A minibinder against a bacterial cyclase

The binder covers a patch of a bacterial cyclase where a helix lies beside loops, a surface that mixes leucine, alanine and proline with polar and charged side chains. All structures and binding effects described here come from computation rather than measurement.

The target sequence is: MTTTLKIDIQVRDYDLWRHAFSQDQAGRAAHGMRRYRIFRPVDDDKRVLLDADFDESASAQGFLDVLRSKVWPDPEKAPAKIGQPTAVVARLVETHEY

The starting binder, 87 residues long, is: SEEKEEIKELLEEVLREAREVGEADAADVLEDAFEFGQGRAMAFILGYLIDKLENSPDKDSKKVKKLIKKMKKLRKMVIKYYIILNQ

Co-folded model of the target and the binder:
Amino acid sequence: MTTTLKIDIQVRDYDLWRHAFSQDQAGRAAHGMRRYRIFRPVDDDKRVLLDADFDESASAQGFLDVLRSKVWPDPEKAPAKIGQPTAVVARLVETHEY
Amino acid sequence: SEEKEEIKELLEEVLREAREVGEADAADVLEDAFEFGQGRAMAFILGYLIDKLENSPDKDSKKVKKLIKKMKKLRKMVIKYYIILNQ
Repeated sequence: MTTTLKIDIQVRDYDLWRHAFSQDQAGRAAHGMRRYRIFRPVDDDKRVLLDADFDESASAQGFLDVLRSKVWPDPEKAPAKIGQPTAVVARLVETHEY
Repeated sequence: SEEKEEIKELLEEVLREAREVGEADAADVLEDAFEFGQGRAMAFILGYLIDKLENSPDKDSKKVKKLIKKMKKLRKMVIKYYIILNQ
């Protein structure tokens, strides 16, 4: 079953954030991340929405714990971040296509 | 210190020139890193800007080449002063 880690981040510079993201400081694959999707709100170029899928909620929570303890507090690893991101671990319960 | 003042002088040139070439938001992050003495963050941000400008369509312009040279010099000074000498 898909568990999604949903993160909402305010950033000062998207490209700097994306560059820092590419470093993979928390170890995405090692924590069981299967895929991610990055969204930029159409009317806010200083905000990033990230959906990251895992097979198990424990894996998603473990990855989030590393982000909170090792990545987000470190200005070298998270230089573009403004304040504290919001995050939730959620189970996928329904999809539909039209 | 004399080293920190040299860093500040070159940083001010880099910030101005980075803003002129459209990197104002990254320059603001770099300026804040300097204000809070975050040497590792400064080095990371400078590395990002150097790589970005070296791969830009404008990489061969006189203005951009001069900025890249200054950023490389600044990055070396930041690493020496903030990371190596203050460990």

The target's helix presents Asp15, Leu16, His19, Ala20 and Gln23, and its loops supply Arg12, Asp13, Lys46, Pro75, Glu76 and Pro79. The binder meets them mainly with its second and third helices. Each design below is made from the best sequence so far, called the template, and is judged against it. Substitutions are always in the binder.

With Val29→Ile, the binder is predicted to hold the target less tightly. Val29, on the second helix, rests against the target's Arg12, Leu16 and Pro79. Isoleucine keeps these partners, but elsewhere the binder's Phe44 loses contact with target Glu76. The extra carbon may shift how the binder sits without finding anything new to touch. Valine stays.

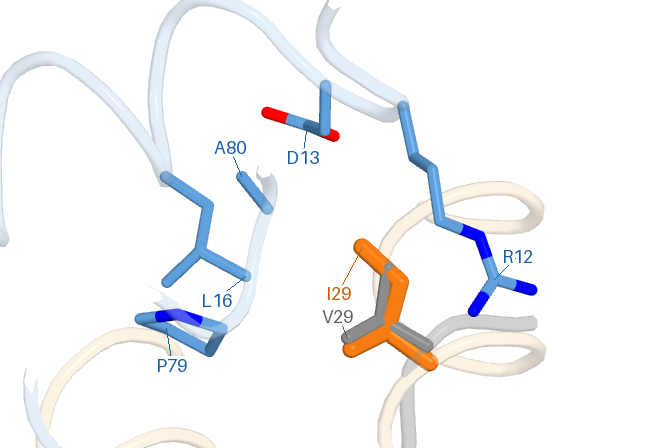
Val29→Ile is shown with the old side chain in gray, the new one in orange, and target residues including Arg12, Leu16 and Pro79 in blue. Only one of the repeated predictions is pictured each time, with dashes for its possible hydrogen bonds; the text follows the consensus of the predictions, so the two can differ.

Phe44→Val gives what is expected to be a far poorer binder than the template. From the third helix, the phenylalanine spans the target's His19, Ala20 and Gln23 on one side and Glu76 and Pro79 on the other. With valine, no reliable bound arrangement emerges. A short, branched side chain probably cannot bridge helix and loop as the ring does.

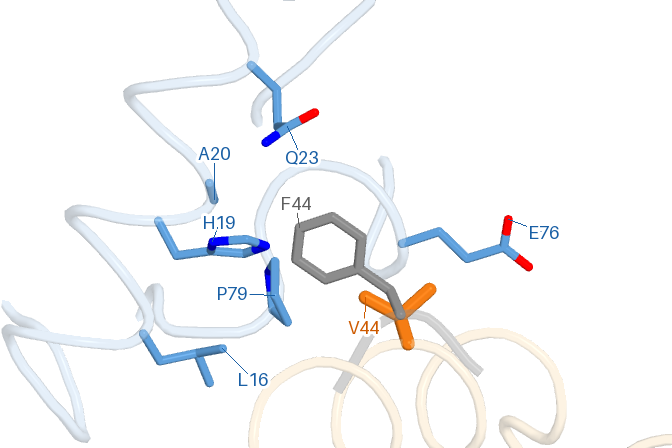
Phe44→Val is shown among target Leu16, His19, Ala20, Gln23, Glu76 and Pro79.

Following Tyr48→Phe, the binder is predicted to bind more tightly. On the third helix, either ring lies against the target's Asp15, Leu16 and His19, so the contacts alone do not explain the gain. One possibility is that the tyrosine hydroxyl gives up water on binding without a good hydrogen bond in return. This design becomes the template.

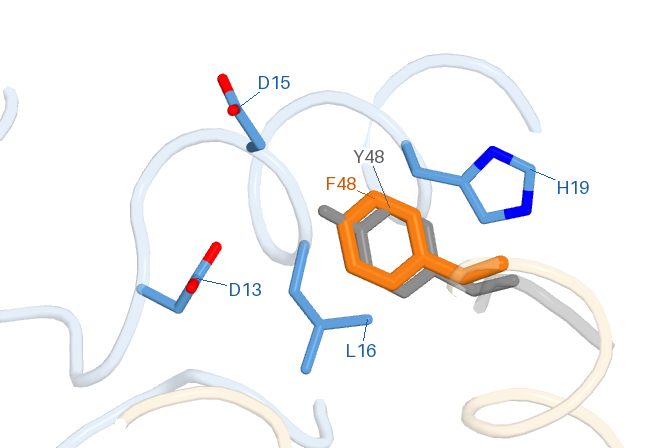
Tyr48→Phe is shown beside target Asp13, Asp15, Leu16 and His19.

For Phe48→Tyr/Lys52→His, the computed outcome is much looser binding. In the template, Phe48 covers the target helix while Lys52, a turn further along the binder's third helix, forms a salt bridge with target Asp15. The new design cannot be placed on the target with confidence. It restores the less favored tyrosine and trades lysine for a shorter, mostly neutral residue, so both substitutions may contribute.

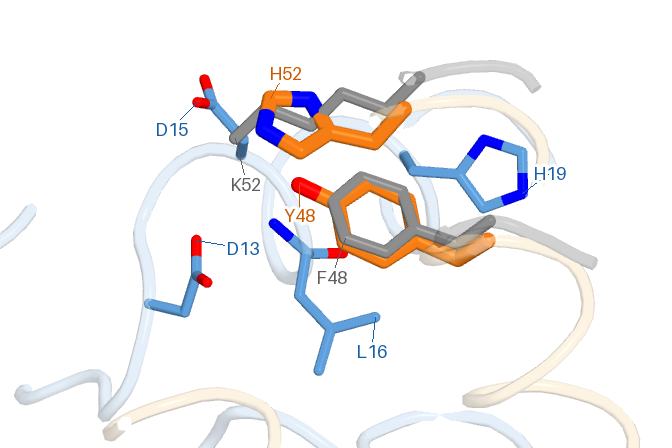
Phe48→Tyr/Lys52→His is shown with target Asp13, Asp15, Leu16 and His19.

Relative to the template, Ile45→Leu/Phe48→Val sharply lowers predicted affinity. Ile45, also on the third helix, ordinarily touches target Pro79, and Phe48 lies over target Asp15, Leu16 and His19. Leucine moves a branch point and valine removes a broad, flat face, either of which could spoil the fit. The modelled complex is too uncertain to show new contacts.

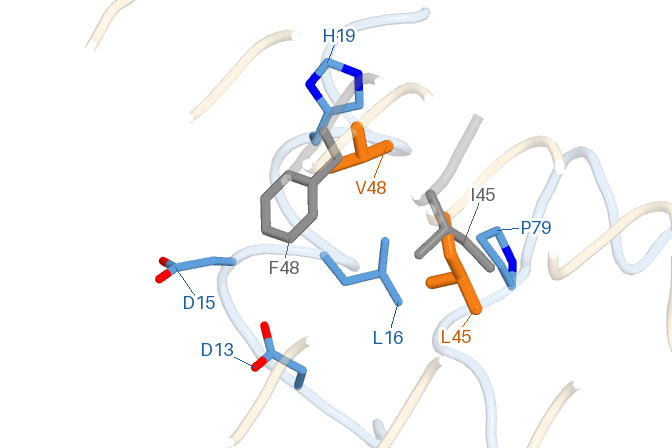
Ile45→Leu/Phe48→Val is shown near target Asp15, Leu16, His19 and Pro79.

With Ile45→Met alone, the binder is expected to bind far less tightly. Where isoleucine sits against target Pro79, methionine yields no dependable picture of the complex. Both are hydrophobic, so shape seems to matter here: a compact, branched side chain may suit the proline ring better than a long, flexible one.

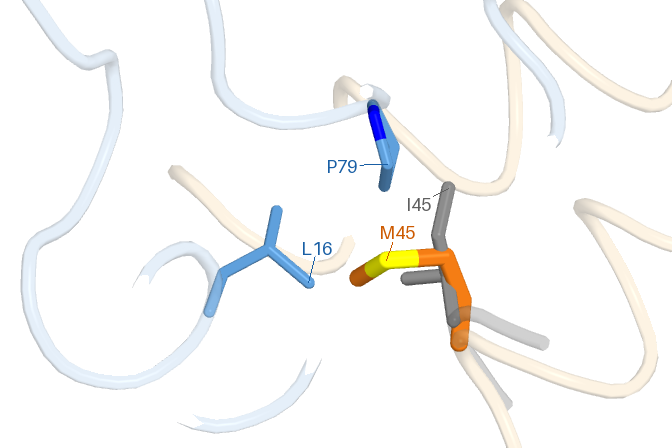
Ile45→Met is shown with target Leu16 and Pro79.

Lys52→Glu makes a much poorer binder than the template in the prediction. The lysine pairs with target Asp15, whereas glutamate would bring a negative charge toward that acid. Lost attraction and added repulsion are the natural explanation, although there is no trustworthy bound structure in which to check it.

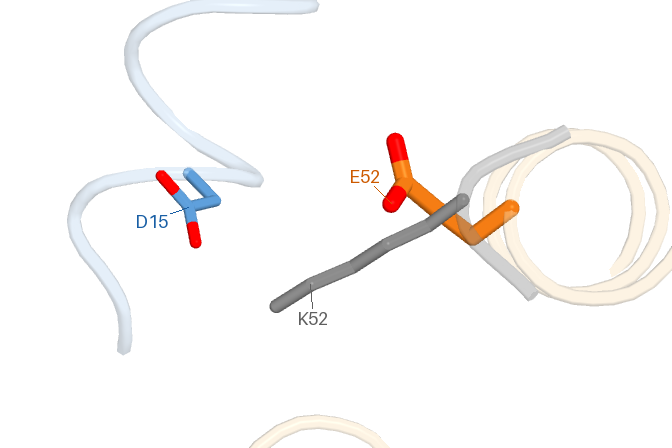
Lys52→Glu is shown with target Asp15.

Following Ala26→His/Phe44→Lys, binding is predicted to be far weaker. In the current template, Ala26 on the second helix only grazes target Asp13, and Phe44 nestles among target Leu16, His19, Ala20, Gln23 and Pro79. Histidine adds bulk, and lysine puts a charge where a nonpolar ring was. The binder's placement becomes uncertain, and the two effects cannot be separated.

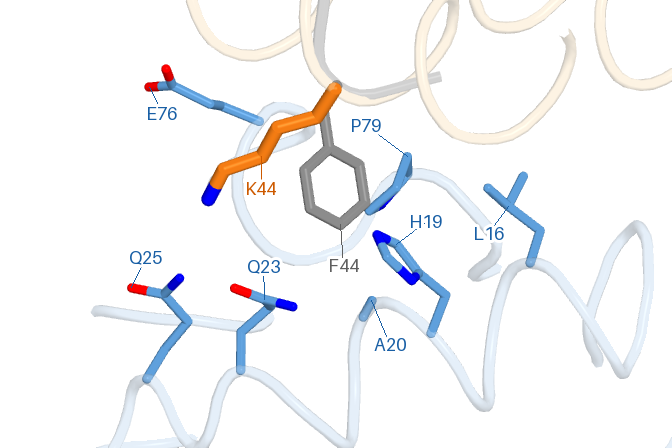
Phe44→Lys is shown among target residues including Leu16, His19, Ala20, Gln23 and Pro79.

For Ser1→Asn/Phe36→Gln, the computed outcome is tighter binding. Neither position, one at the start of the chain and the other on the second helix, keeps a steady contact with the target before or after, so the contacts offer no explanation. An indirect effect on the binder's own fold is possible, but neither substitution can be credited alone. Both join Phe48 in the template.

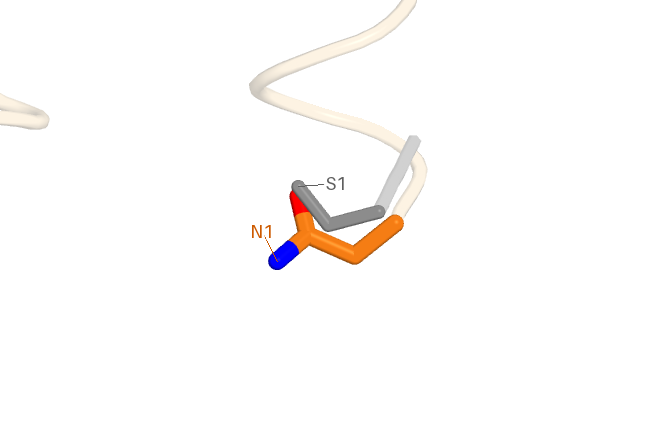
Ser1→Asn is shown, with no target residue near enough to draw.

Against this new template, Phe44→Asn greatly lowers predicted affinity. The ring's contacts with target Leu16, His19, Ala20, Gln23 and Pro79 give way to a faint touch on Glu76. The binder's Ile45 picks up target Leu16, but its Ala41 leaves target Pro75. Like valine, asparagine seems too small to fill this site, and it is polar as well.

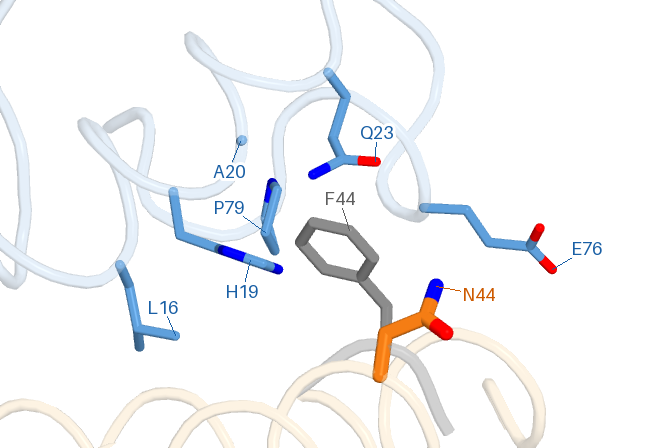
Phe44→Asn is shown among target Leu16, His19, Ala20, Gln23, Glu76 and Pro79.

With Ala41→Ser, the modelled binder holds the target less tightly. Alanine, on the third helix, sits against target Pro75. Serine instead hydrogen bonds to the backbone of Pro75 and Glu76 and leans on Glu76, while the binder's Ile45 moves from target Pro79 to Leu16. New hydrogen bonds largely replace ones made with water, and here they apparently fail to repay the altered packing.

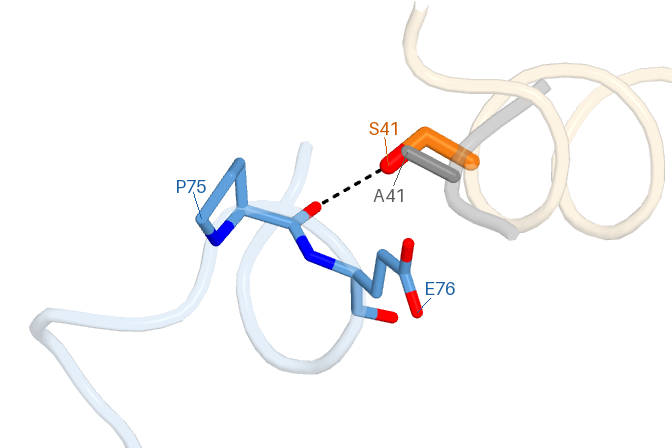
Ala41→Ser is shown beside target Pro75 and Glu76.

Arg40→Asn is expected to make a far poorer binder than the template. Both residues touch target Glu76 from the third helix, though the binder's Phe44 now gains Glu76 and loses target Leu16. Arginine shows no salt bridge here, but its positive charge may still complement the glutamate, and its length may help keep the nearby ring in place.

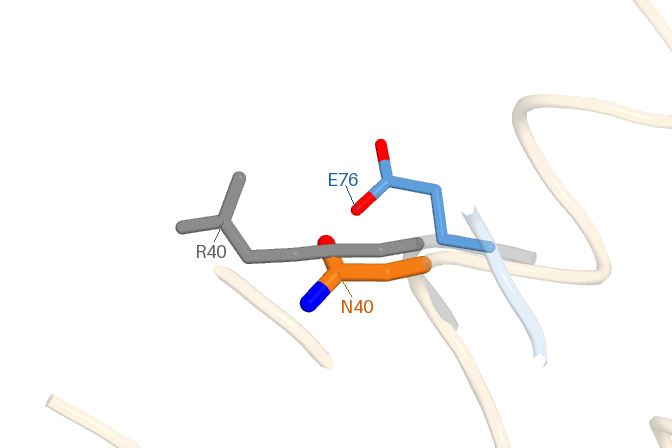
Arg40→Asn is shown with target Glu76.

Following Phe44→Tyr/Lys52→His, the binder is predicted to bind much less tightly. Tyrosine keeps the target's Leu16, His19, Ala20 and Pro79, loses Gln23, and adds hydrogen bonds to His19 and the backbone of Ala20. Histidine scarcely reaches target Asp15, and the salt bridge is gone. That loss fits the earlier designs that replace Lys52, but tyrosine is not tested alone, so its own effect remains unknown.

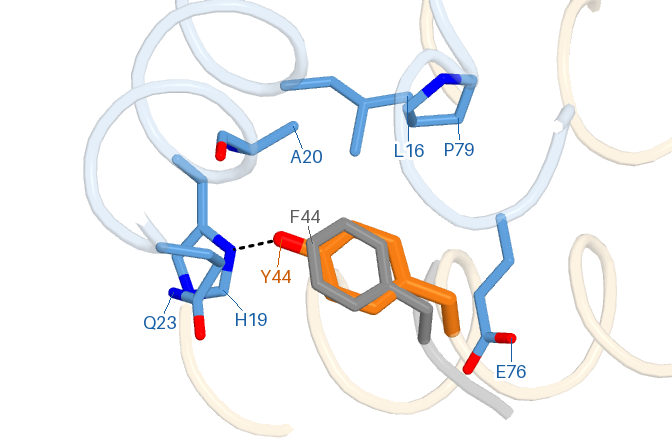
Phe44→Tyr is shown among target Leu16, His19, Ala20, Gln23, Glu76 and Pro79.

For Ala41→Arg, the computed outcome is looser binding. Arginine retains alanine's contact with target Pro75 and also reaches Pro79, hydrogen bonding to its backbone. However, the binder's Val29 and Ile45 both lose Pro79, Ile45 turns to target Leu16, and the salt bridge from binder Asp32 to target Arg12 breaks. As with serine, a local gain seems to come at the expense of the neighbors.

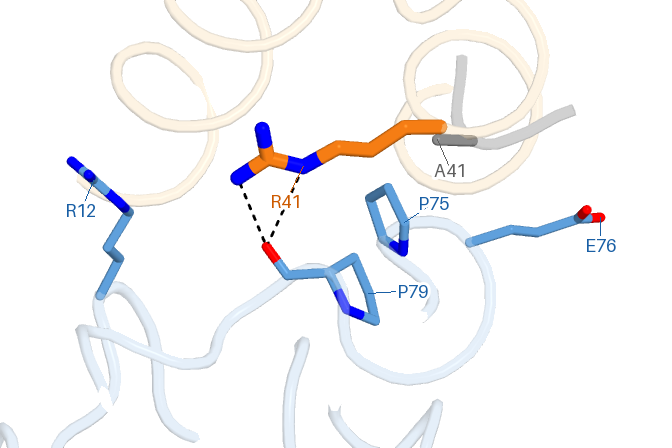
Ala41→Arg is shown with target Arg12, Pro75, Glu76 and Pro79.

Taking the template as the baseline, Asp28→Glu/Gln38→Lys lowers predicted affinity. Position 28, on the second helix, only brushes target Arg12 with either acid, and position 38, in the following loop, stays against target Pro75. The visible change is that the binder's Phe44 loses target Leu16. This may reflect a shift in seating, but it cannot be assigned to either substitution.

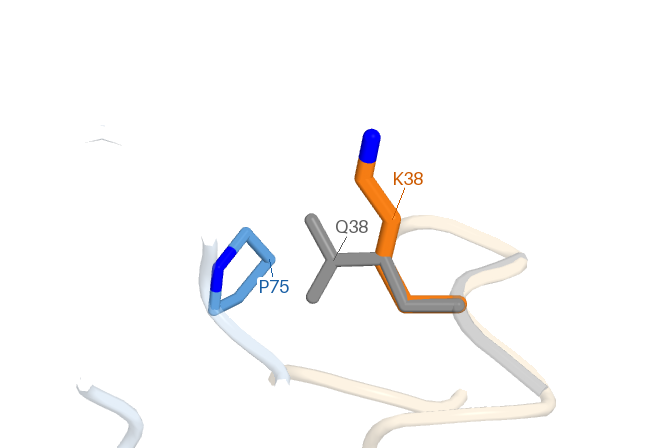
Gln38→Lys is shown beside target Pro75.

With Leu85→Glu, the binder is predicted to bind about as tightly as the template. This position on the fourth helix has no lasting contact with the target as either residue, which is presumably why a large change in chemistry makes so little difference. The template keeps leucine.

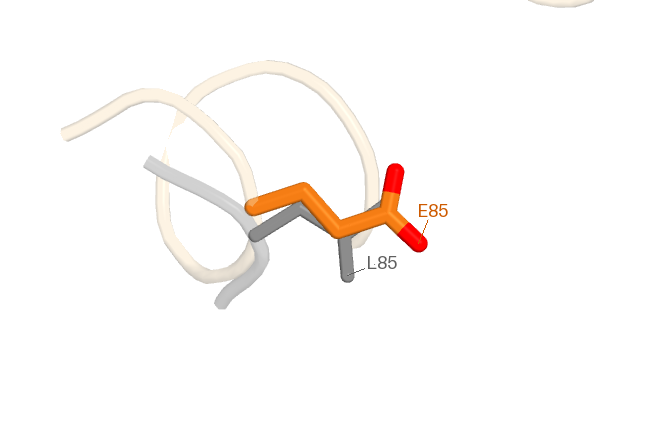
Leu85→Glu is shown, with no target residue close enough to appear.

The best design overall carries Ser1→Asn/Phe36→Gln/Tyr48→Phe. It is predicted to bind far better than the starting binder, and its interface is modelled with confidence.

Its sequence is: NEEKEEIKELLEEVLREAREVGEADAADVLEDAFEQGQGRAMAFILGFLIDKLENSPDKDSKKVKKLIKKMKKLRKMVIKYYIILNQ

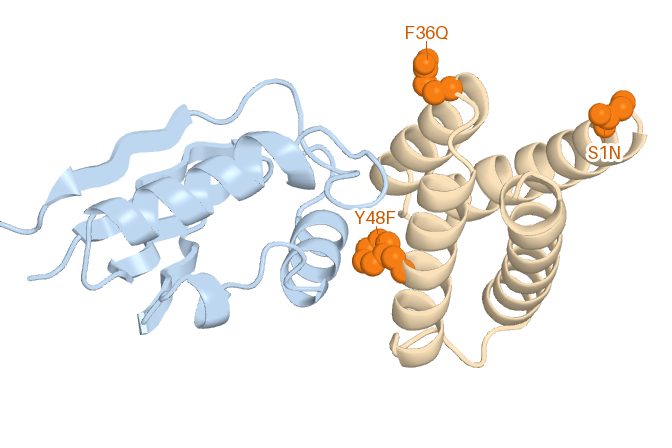
The whole final complex is shown with the target in pale blue, the binder in pale orange, and the side chains from Ser1→Asn/Phe36→Gln/Tyr48→Phe as orange spheres.

For this target, the predictions favor a nonpolar center carried by the binder's third helix. Phenylalanine at 44 bridges the target's helix and its Pro79 loop, and phenylalanine at 48 is preferred to tyrosine over target Asp15, Leu16 and His19. Compact side chains suit the surrounding positions: Ala41 against target Pro75, Ile45 against Pro79, and Val29 against Arg12, Leu16 and Pro79.

Around that center, the predictions favor complementary charges, with binder Lys52 paired to target Asp15 and binder Arg40 beside target Glu76. The best design also keeps salt bridges from its Asp25 and Asp32 to the target's Lys46 and Arg12, respectively, though neither aspartate is varied. The changes to avoid are small side chains at 44, an acid at 52, asparagine at 40, longer side chains at 29 or 45, and hydrogen bonds at 41 gained at the cost of the existing packing against the target's Pro79.